Researcher: The target is a periplasmic heavy metal sensor from Telmatospirillum: MVRQQFVAATRRMREMRAPPRRRNSVRSILLAVSLGLNLFLAGWEVTQHFGPSPYSKPHPAPETVAEAIANSLPAGDADILRKAFVEKRPALQEAREEYLNELARLRSIITTEPFDRDAFDASMSRMRATRQTERLLFGDTMRDVIPRLSPQGRQAFVAAHMGGRS

The starting nanobody, numbered sequentially, is: QVQLQESGGGLVQAGGSLRLSCKASGIIDTIRRMTWYRQAPGKERELVALITRDGITATVDSVKGRFTISRDNVQNTVYLEMNNLKPEDTAVYYCNAVSSADRGDYWGQGTQVTVSS

Co-folded model of the target and the binder:
């Protein structure tokens, strides 16, 4: 249990540290995009963790987040993004099903007497694992998509989802 | 029940290559996803790459383009092909399988990868 809280905090700090520059141009751009994506995803998880009772309702599916991003892009760019996420849909749906099943188990563990600490710890670990899976699938897809967007699409993405700088 | 056996780790110089294997046995028809994790000394375990039953793959940014995950369905083995290895890749690499049939996931014992500069 403590390890997973530490992992989340360490992941955030690690993603905020820029790696050493090796080249002045292309590497700097790619590192900045990767850092921004990781900060976006970390902020999303923090909102789910610290928002209204995360144990009372599930966090939004990655496909819901992807659709919100697509709606902020020019139409051709939105199509590119949507098609990429359609390819990942079976894996995303599988991870979502695992998360929802584990959430139901967690609710049962919390309300069943006597309280089973080992089952609780295992369920929390499994929930975190399904979140890591969703983050990887989402981030990998975005990493493949962003270079394929038009210059205008990339500017719209940054403006809408990375703090409004363009 | 599922049993996982990793192999293929070792000592290699920076820039070199290794191929890790994870052989699955037991009731493997219910495996939905297999994942490679790694844990460096003093660090938390981190996800590296995954492959789903349908063949969808994903890898983390730090290894994209250098590591490739693949599967041999005849031998029930998942591979992690690691190229252009760096000292930062030094870790124990763990194979993980997620089953559709139960709450648990399954872990191998881990295989050490050491990359010297």
């Amino acid at each position: 249990m403590v390890r997973q809280q530490f992992v989340a905090a360490t992941r955030r700090m690690r993603e905020m540290r820029a790696p050493p520059r090796r080249r002045n141009s292309v590497r700097s751009i790619l590192l900045a995009v990767s850092l921004g994506l990781n900060l976006f995803l970390a902020g999303w998880e923090v909102t789910q963790h610290f928002g209204p009772s995360p144990y009372s309702k599930p966090h939004p599916a990655p496909e819901t987040v992807a659709e919100a991003i697509a709606n902020s892009l020019p139409a051709g760019d939105a199509d590119i993004l949507r098609k990429a996420f359609v390819e990942k849909r079976p894996a995303l749906q599988e991870a979502r099903e695992e998360y929802l099943n584990e959430l139901a188990r967690l609710r049962s563990i919390i309300t069943t007497e006597p309280f089973d600490r080992d089952a609780f710890d295992a369920s929390m670990s499994r929930m975190r694992a399904t979140r890591q899976t969703e983050r990887l699938l989402f981030g990998d897809t975005m990493r493949d998509v962003i270079p394929r967007l038009s210059p205008q699409g990339r500017q719209a993405f940054v403006a809408a989802h990375m703090g409004g700088r363009s | 029940q599922v049993q996982l056996q990793e192999s293929g780790g070792g000592l290699v110089q920076a820039g070199g290559s290794l191929r890790l294997s994870c052989k699955a046995s037991g009731i493997i028809d219910t495996i939905r996803r297999m994942t490679w994790y790694r844990q460096a000394p003093g660090k938390e375990r981190e996800l590296v790459a995954l492959i789903t039953r349908d063949g969808i793959t994903a890898t983390v940014d730090s290894v994209k383009g250098r590591f490739t995950i693949s599967r041999d369905n005849v031998q029930n083995t998942v591979y992690l092909e690691m190229n252009n290895l760096k000292p930062e890749d030094t870790a124990v690499y763990y194979c993980n399988a997620v089953s559709s049939a139960d709450r648990g996931d399954y872990w191998g014992q881990g295989t050490q990868v050491t990359v010297s500069s």

Modeller: All structures and binding effects here are computer predictions rather than measurements.

Researcher: What does G104D do? This CDR3 glycine has no stable contact with the target.

Modeller: Computed binding is essentially unchanged, so the starting design remains the parent. The aspartate only grazes target R126, probably too lightly for their opposite charges to matter.

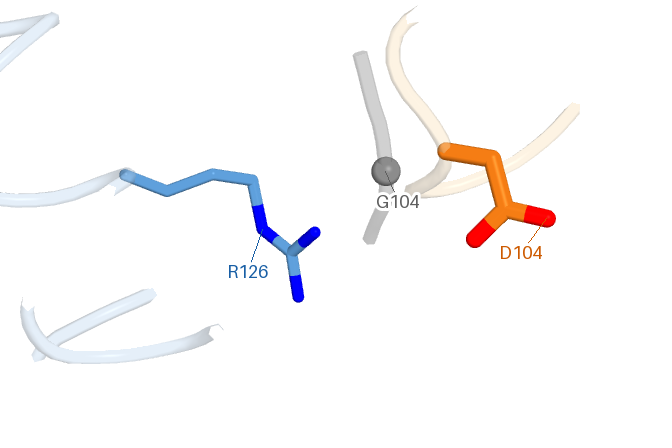
G104D beside target R126, with the old side chain in gray, the new one in orange and target residues in blue. Dashes in these pictures mark polar contacts in a single prediction; a bond that most other predictions lack is treated as absent in the text.

Researcher: What about T52I/R103H/D105P? In CDR2, T52 rests against target A91. In CDR3, R103 sits near the like-charged target R105, and D105 brushes target R126.

Modeller: The modelled interface deteriorates sharply, and the mutant has no reliable pose. Isoleucine removes a hydroxyl and proline restricts the loop backbone. Either might outweigh any relief of charge repulsion, but their effects cannot be separated.

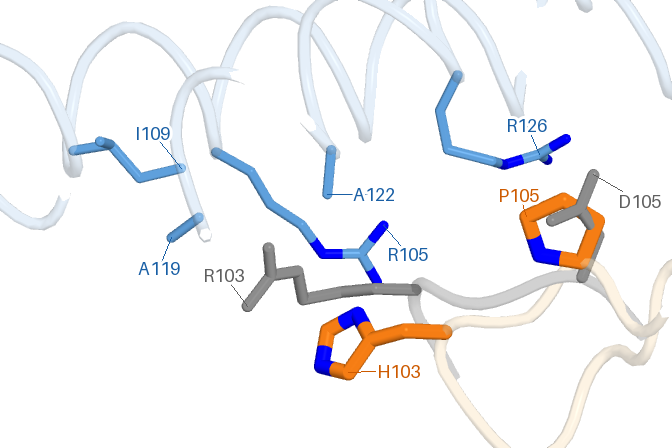
R103H and D105P, superposed on the parent's pose, with target R105, A122 and R126.

Researcher: And R33I? This CDR1 arginine forms a salt bridge with target E98 and lies against target T133.

Modeller: That mutation alone is predicted to impair binding severely, leaving the nanobody's placement uncertain. Isoleucine is shorter, branched and uncharged, so it cannot pair with the glutamate. I infer that the arginine's reach and charge help anchor the complex.

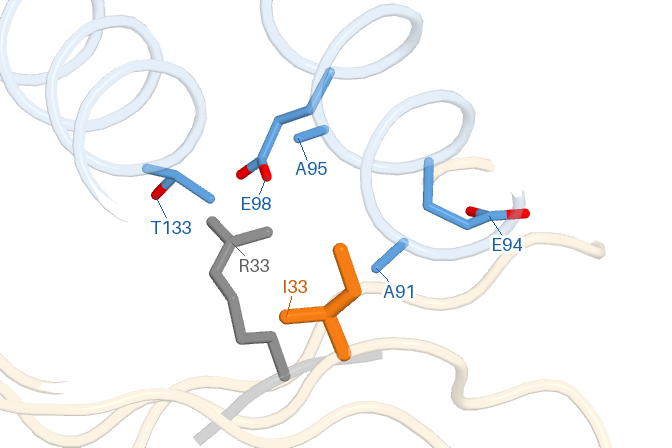
R33I with target E94, E98 and T133.

Researcher: How does I56A/T59N/D105E fare? I56 in CDR2 nestles against target K88, P90 and A91. T59 skims target L136, D140 and R143, while D105 lightly touches target R126.

Modeller: Computed binding goes down a long way, with no dependable pose. Alanine would give up most of the isoleucine's nonpolar surface, which makes it a plausible cause, though the other mutations may contribute.

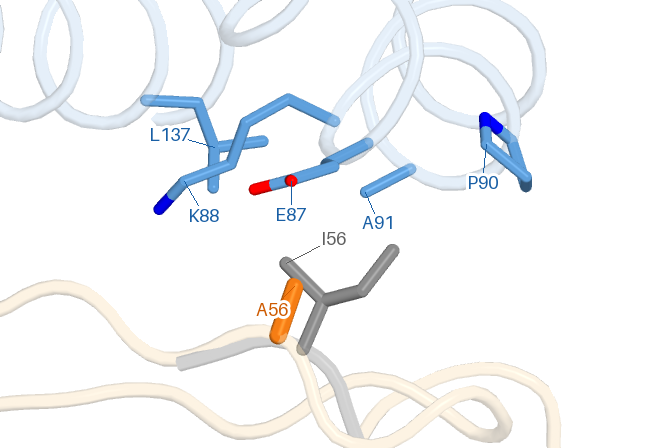
I56A with target K88, P90 and A91.

Researcher: Take A58K/V98H. A58 in CDR2 sits against target L136 and D140, and V98 in CDR3 just reaches target E98.

Modeller: The pair is predicted to be very harmful, and no convincing pose emerges. Lysine near an aspartate looks attractive on charge, but a site that suits alanine may lack room for it. The histidine is also bulkier than the valine it replaces, so crowding could arise at either position.

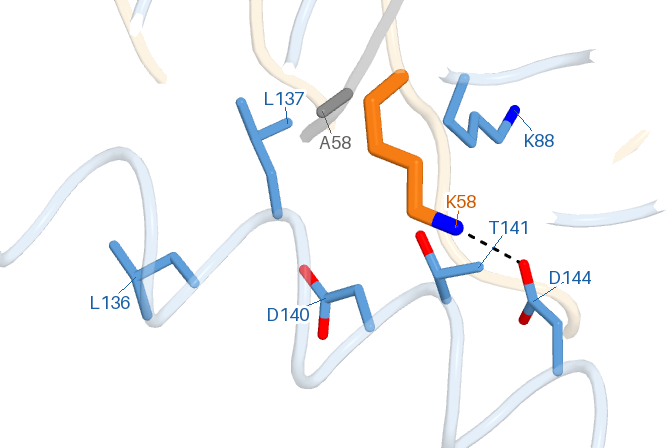
A58K with target L136, D140 and D144.

Researcher: What happens with L50Y/R103Y/D105N? L50 in CDR2 meets target L136 and L137, R103 lies near target R105, and D105 grazes target R126.

Modeller: The modelled interface deteriorates badly, and the binding geometry is unresolved. Leucine against leucines is a natural hydrophobic match that a larger, hydroxyl-bearing ring could upset. The CDR3 mutations remain possible causes too.

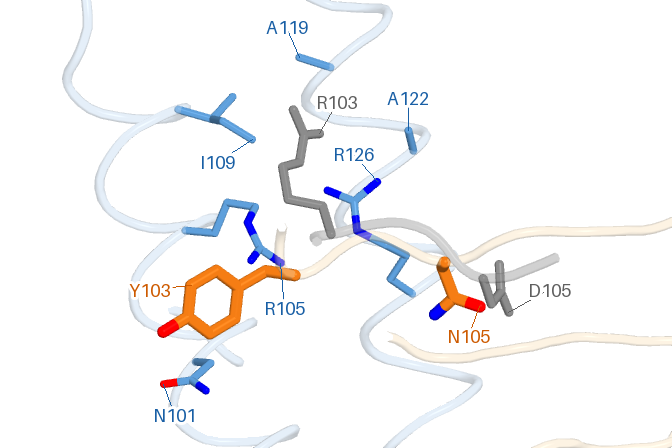
R103Y and D105N with target N101, R105 and R126.

Researcher: Consider R32A/V98S. R32 in CDR1 leans on target E94 and makes salt bridges with it and E97. V98 has only its faint contact with target E98.

Modeller: Computed binding goes down, and the pose cannot be trusted. Alanine removes both length and charge beside an acidic patch, while serine removes nonpolar bulk at the base of CDR3. Either loss could be responsible.

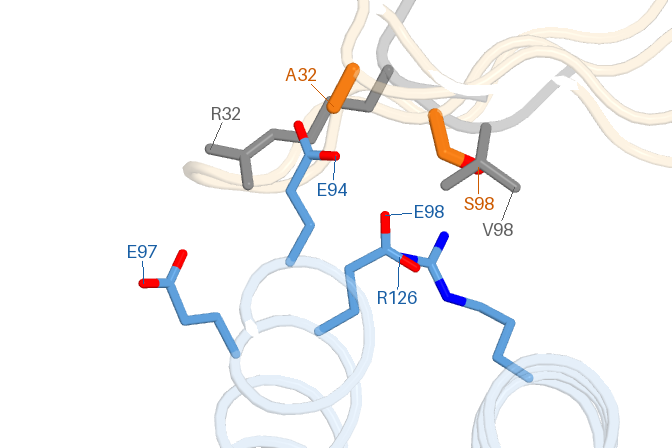
R32A and V98S with target E94, E97 and E98.

Researcher: How about I56F/D102G? I56 covers target K88, P90 and A91, whereas D102 in CDR3 makes no lasting contact.

Modeller: This mutant is predicted to impair binding and has no well-defined pose. Phenylalanine stays hydrophobic, but a flat ring may not fit where a branched chain does. Alternatively, glycine may loosen CDR3.

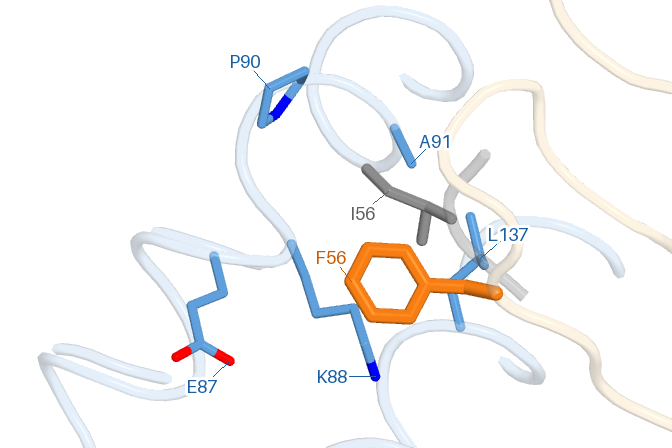
I56F with target K88, P90 and A91.

Researcher: What if the only mutation is R32K, replacing the arginine that pairs with target E94 and E97?

Modeller: It is predicted to be harmless, with no gain that would displace the parent. Lysine still lies against E94, although the salt bridges disappear. Those particular bridges therefore seem dispensable, at least when a long, positive side chain remains.

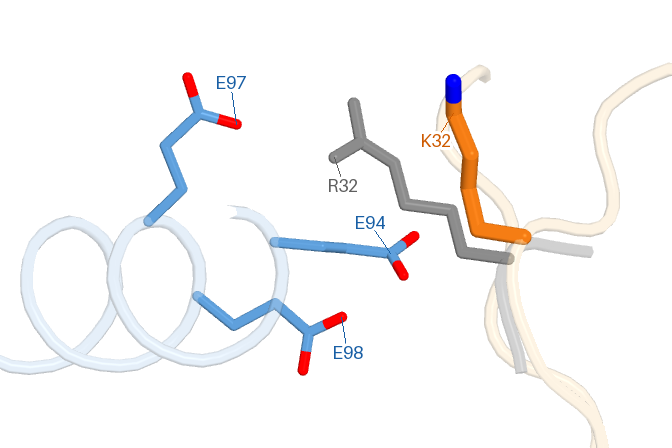
R32K with target E94, E97 and E98.

Researcher: And R32Y/L50K/V98S? R32 engages target E94 and E97, L50 presses on target L136 and L137, and V98 skims target E98.

Modeller: Computed binding goes down steeply, without a credible pose. The mutant takes a positive charge away from the glutamates and puts one beside the leucines, where burying it would be costly. Both look unfavorable, but neither is isolated from the other or from the serine.

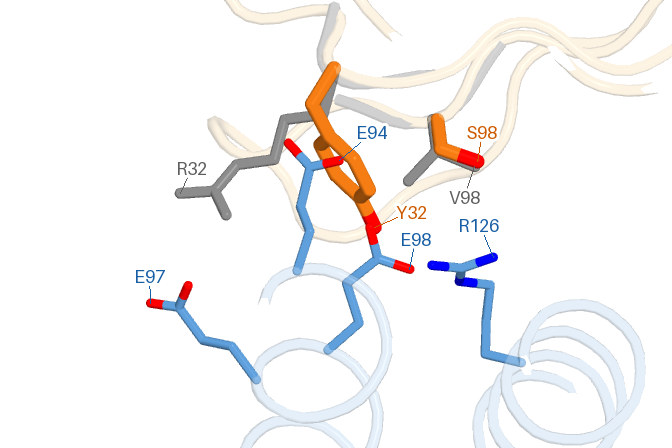
R32Y and V98S, overlaid on the parent's pose, with target E94, E97 and E98.

Researcher: What comes of R32P/R33K/R103T? R32 pairs with target E94 and E97, R33 contacts target E98 and T133, and R103 neighbors target R105.

Modeller: The combination is predicted to be highly harmful, and the nanobody finds no clear placement. Proline may distort CDR1, and lysine lacks arginine's broad hydrogen-bonding tip. With the mutations combined, this does not settle whether lysine alone could replace R33.

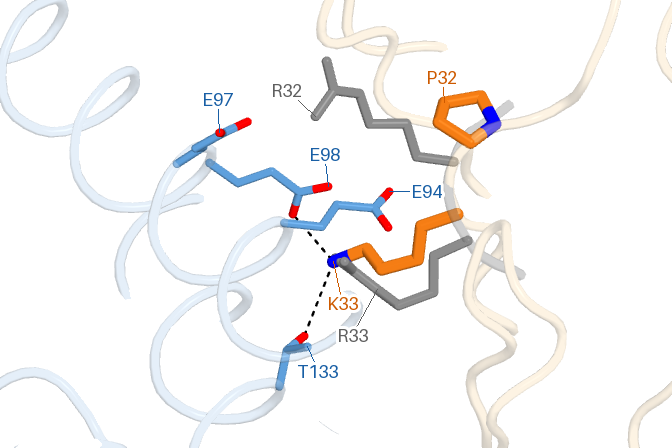
R33K and R32P with target E94, E97, E98 and T133.

Researcher: What about M34V/R53K/D102N? These lie in CDR1, CDR2 and CDR3 respectively, and none of the old residues touches the target consistently.

Modeller: The modelled interface improves, and this mutant becomes the parent. V34 and K53 still make no regular contact, while N102 lightly touches target N101 and R105. A neutral amide may suit that polar edge, or the other mutations may adjust the loops. Such faint contacts do not explain the gain.

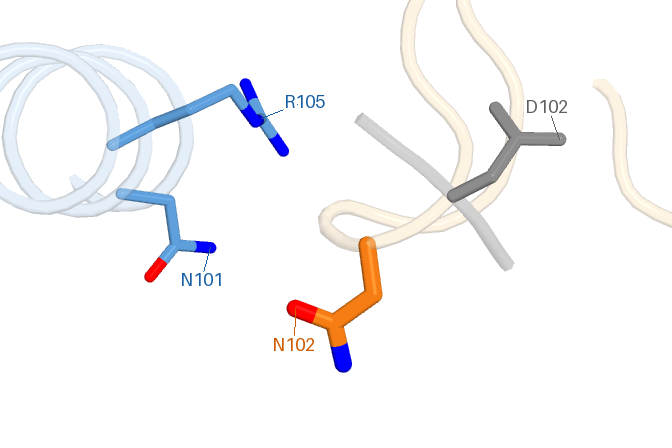
D102N with target N101 and R105, the two binders superposed.

Researcher: What does R103F do? In this parent, R103 has no persistent target contact.

Modeller: Computed binding stays about level, so the mutation is not kept. The ring settles against target E97, E98 and N101, presumably using the nonpolar parts of their side chains. Meanwhile, binder L50 loses its contact with target L137, which may offset the added packing.

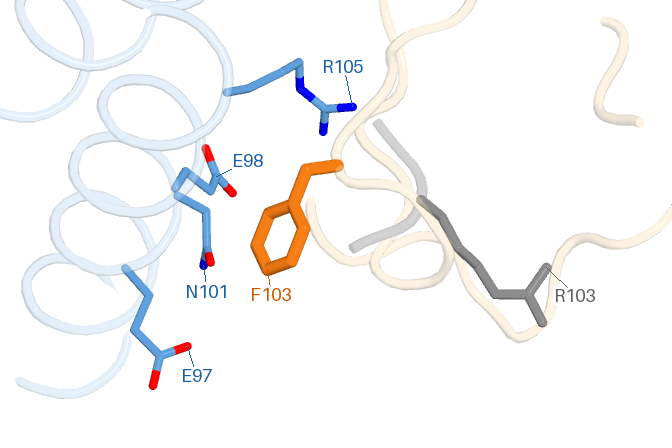
R103F with target E97, E98, N101 and R105.

Researcher: And the combination A101P/R103F? Binder A101 brushes target N101 and R105, and R103 again has no stable contact.

Modeller: Computed binding goes up, and both mutations carry forward. F103 lies against target E97, E98 and N101, while P101 makes no sustained contact. Since R103F alone changes little, the proline appears to make the difference, perhaps by holding CDR3 in a shape that presents the ring well. Whether it would help without phenylalanine is unknown.

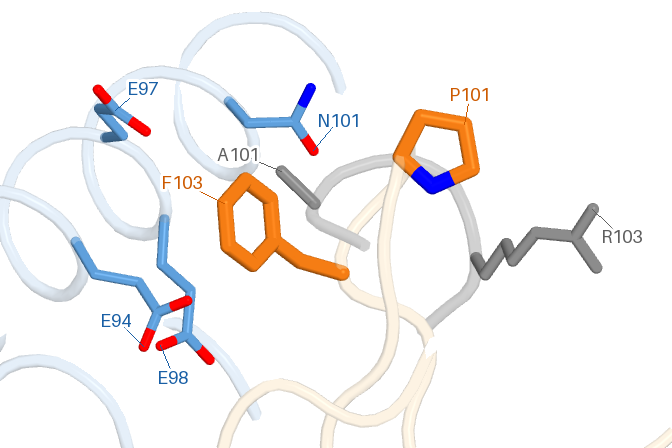
R103F and A101P with target E94, E97, E98 and N101, the two binders superposed.

Researcher: How does S100G fare? This CDR3 serine has no regular contact with the target.

Modeller: It is predicted to be helpful and joins the parent. Glycine makes no steady contact either, so direct interactions offer no explanation. It allows backbone angles that are awkward for serine, which might ease the turn next to binder P101.

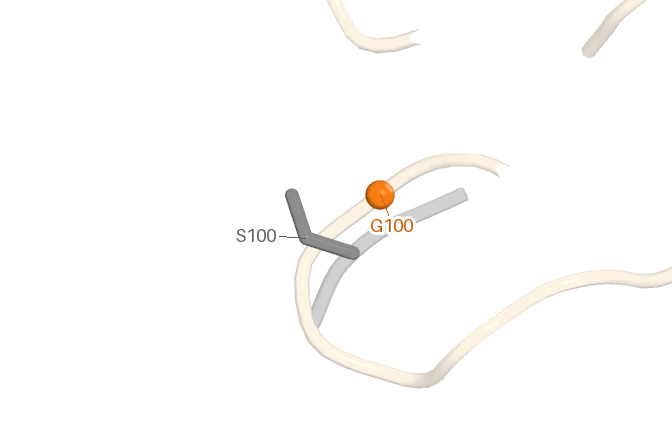
S100G, with no target residue close enough to be drawn.

Researcher: What about R32A/I56Y? R32 now rests on target E94 and forms a salt bridge with it, while I56 lies across target K88, P90 and A91.

Modeller: The modelled interface deteriorates greatly, so the parent stands. A32 still touches E94, without the salt bridge, and binder F103 gains contact with that glutamate. Y56 keeps K88 but loses P90 and A91. Poor fit of the ring would agree with the I56F mutant, although R32A also appears in an earlier setback and could share the blame.

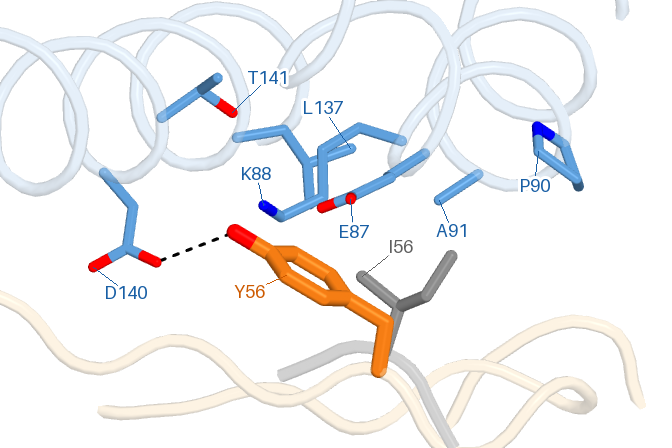
I56Y with target K88, P90 and A91.

Researcher: And F103H/D105Q? F103 sits against target E97, E98 and N101, and D105 now rests on target R126.

Modeller: This pair is predicted to impair binding and is not kept. H103 retains contact with E97 and E98 and hydrogen-bonds to N101, while Q105 still lies against R126. The new hydrogen bond may not compensate for a smaller, more polar ring, or for removing a negative charge near the target's arginine.

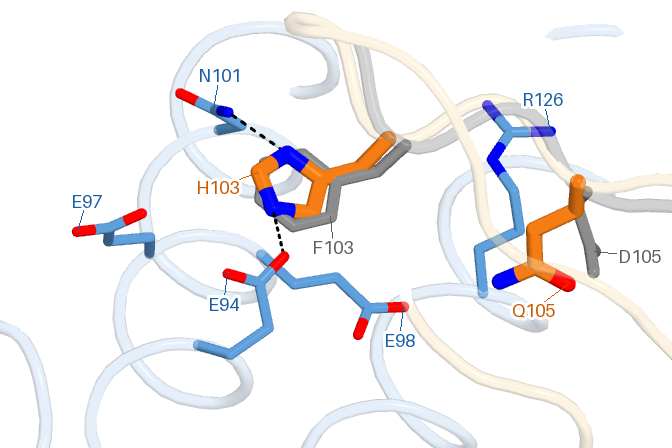
F103H and D105Q with target E97, E98, N101 and R126.

Researcher: Which design is best overall?

Modeller: The one carrying M34V/R53K/S100G/A101P/D102N/R103F. Its computed binding is far better than the starting design's, and its interface is predicted with confidence: QVQLQESGGGLVQAGGSLRLSCKASGIIDTIRRVTWYRQAPGKERELVALITKDGITATVDSVKGRFTISRDNVQNTVYLEMNNLKPEDTAVYYCNAVSGPNFGDYWGQGTQVTVSS

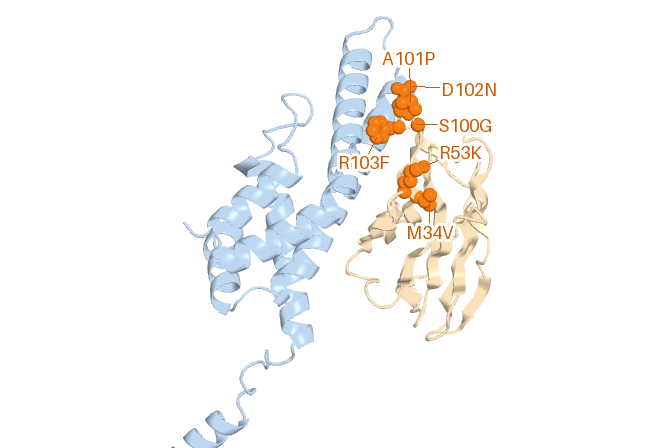
The final complex, with the target in pale blue, the binder in pale orange and side chains that differ from the start as orange spheres.

Researcher: What does this target want from a binder?

Modeller: The predictions favor long, positive CDR1 side chains facing the target's acidic helix. The clearest case is arginine at binder position 33, paired with target E98. Position 32, against target E94, accepts arginine or lysine.

They also favor keeping the aliphatic contacts: binder L47, L50, A58 and V60 around target L136, and binder I56 across target K88, P90 and A91. Beside these, framework D61 and K64 form salt bridges with target R143 and D140 respectively, though no mutant tests them.

In CDR3, the preferred arrangement is glycine, proline, asparagine and phenylalanine at positions 100 to 103. The ring covers target E97, E98 and N101, the backbone of N102 hydrogen-bonds to target R105, and binder D105 rests on target R126. Loop shape seems to matter alongside direct contact.

The predictions argue most directly against replacing binder R33 with a hydrophobic residue such as isoleucine. More tentatively, because the evidence comes from combined mutations, they favor avoiding alanine or aromatic rings at binder position 56, bulky or charged residues at 50 and 58, and loss of the positive side chain at 32.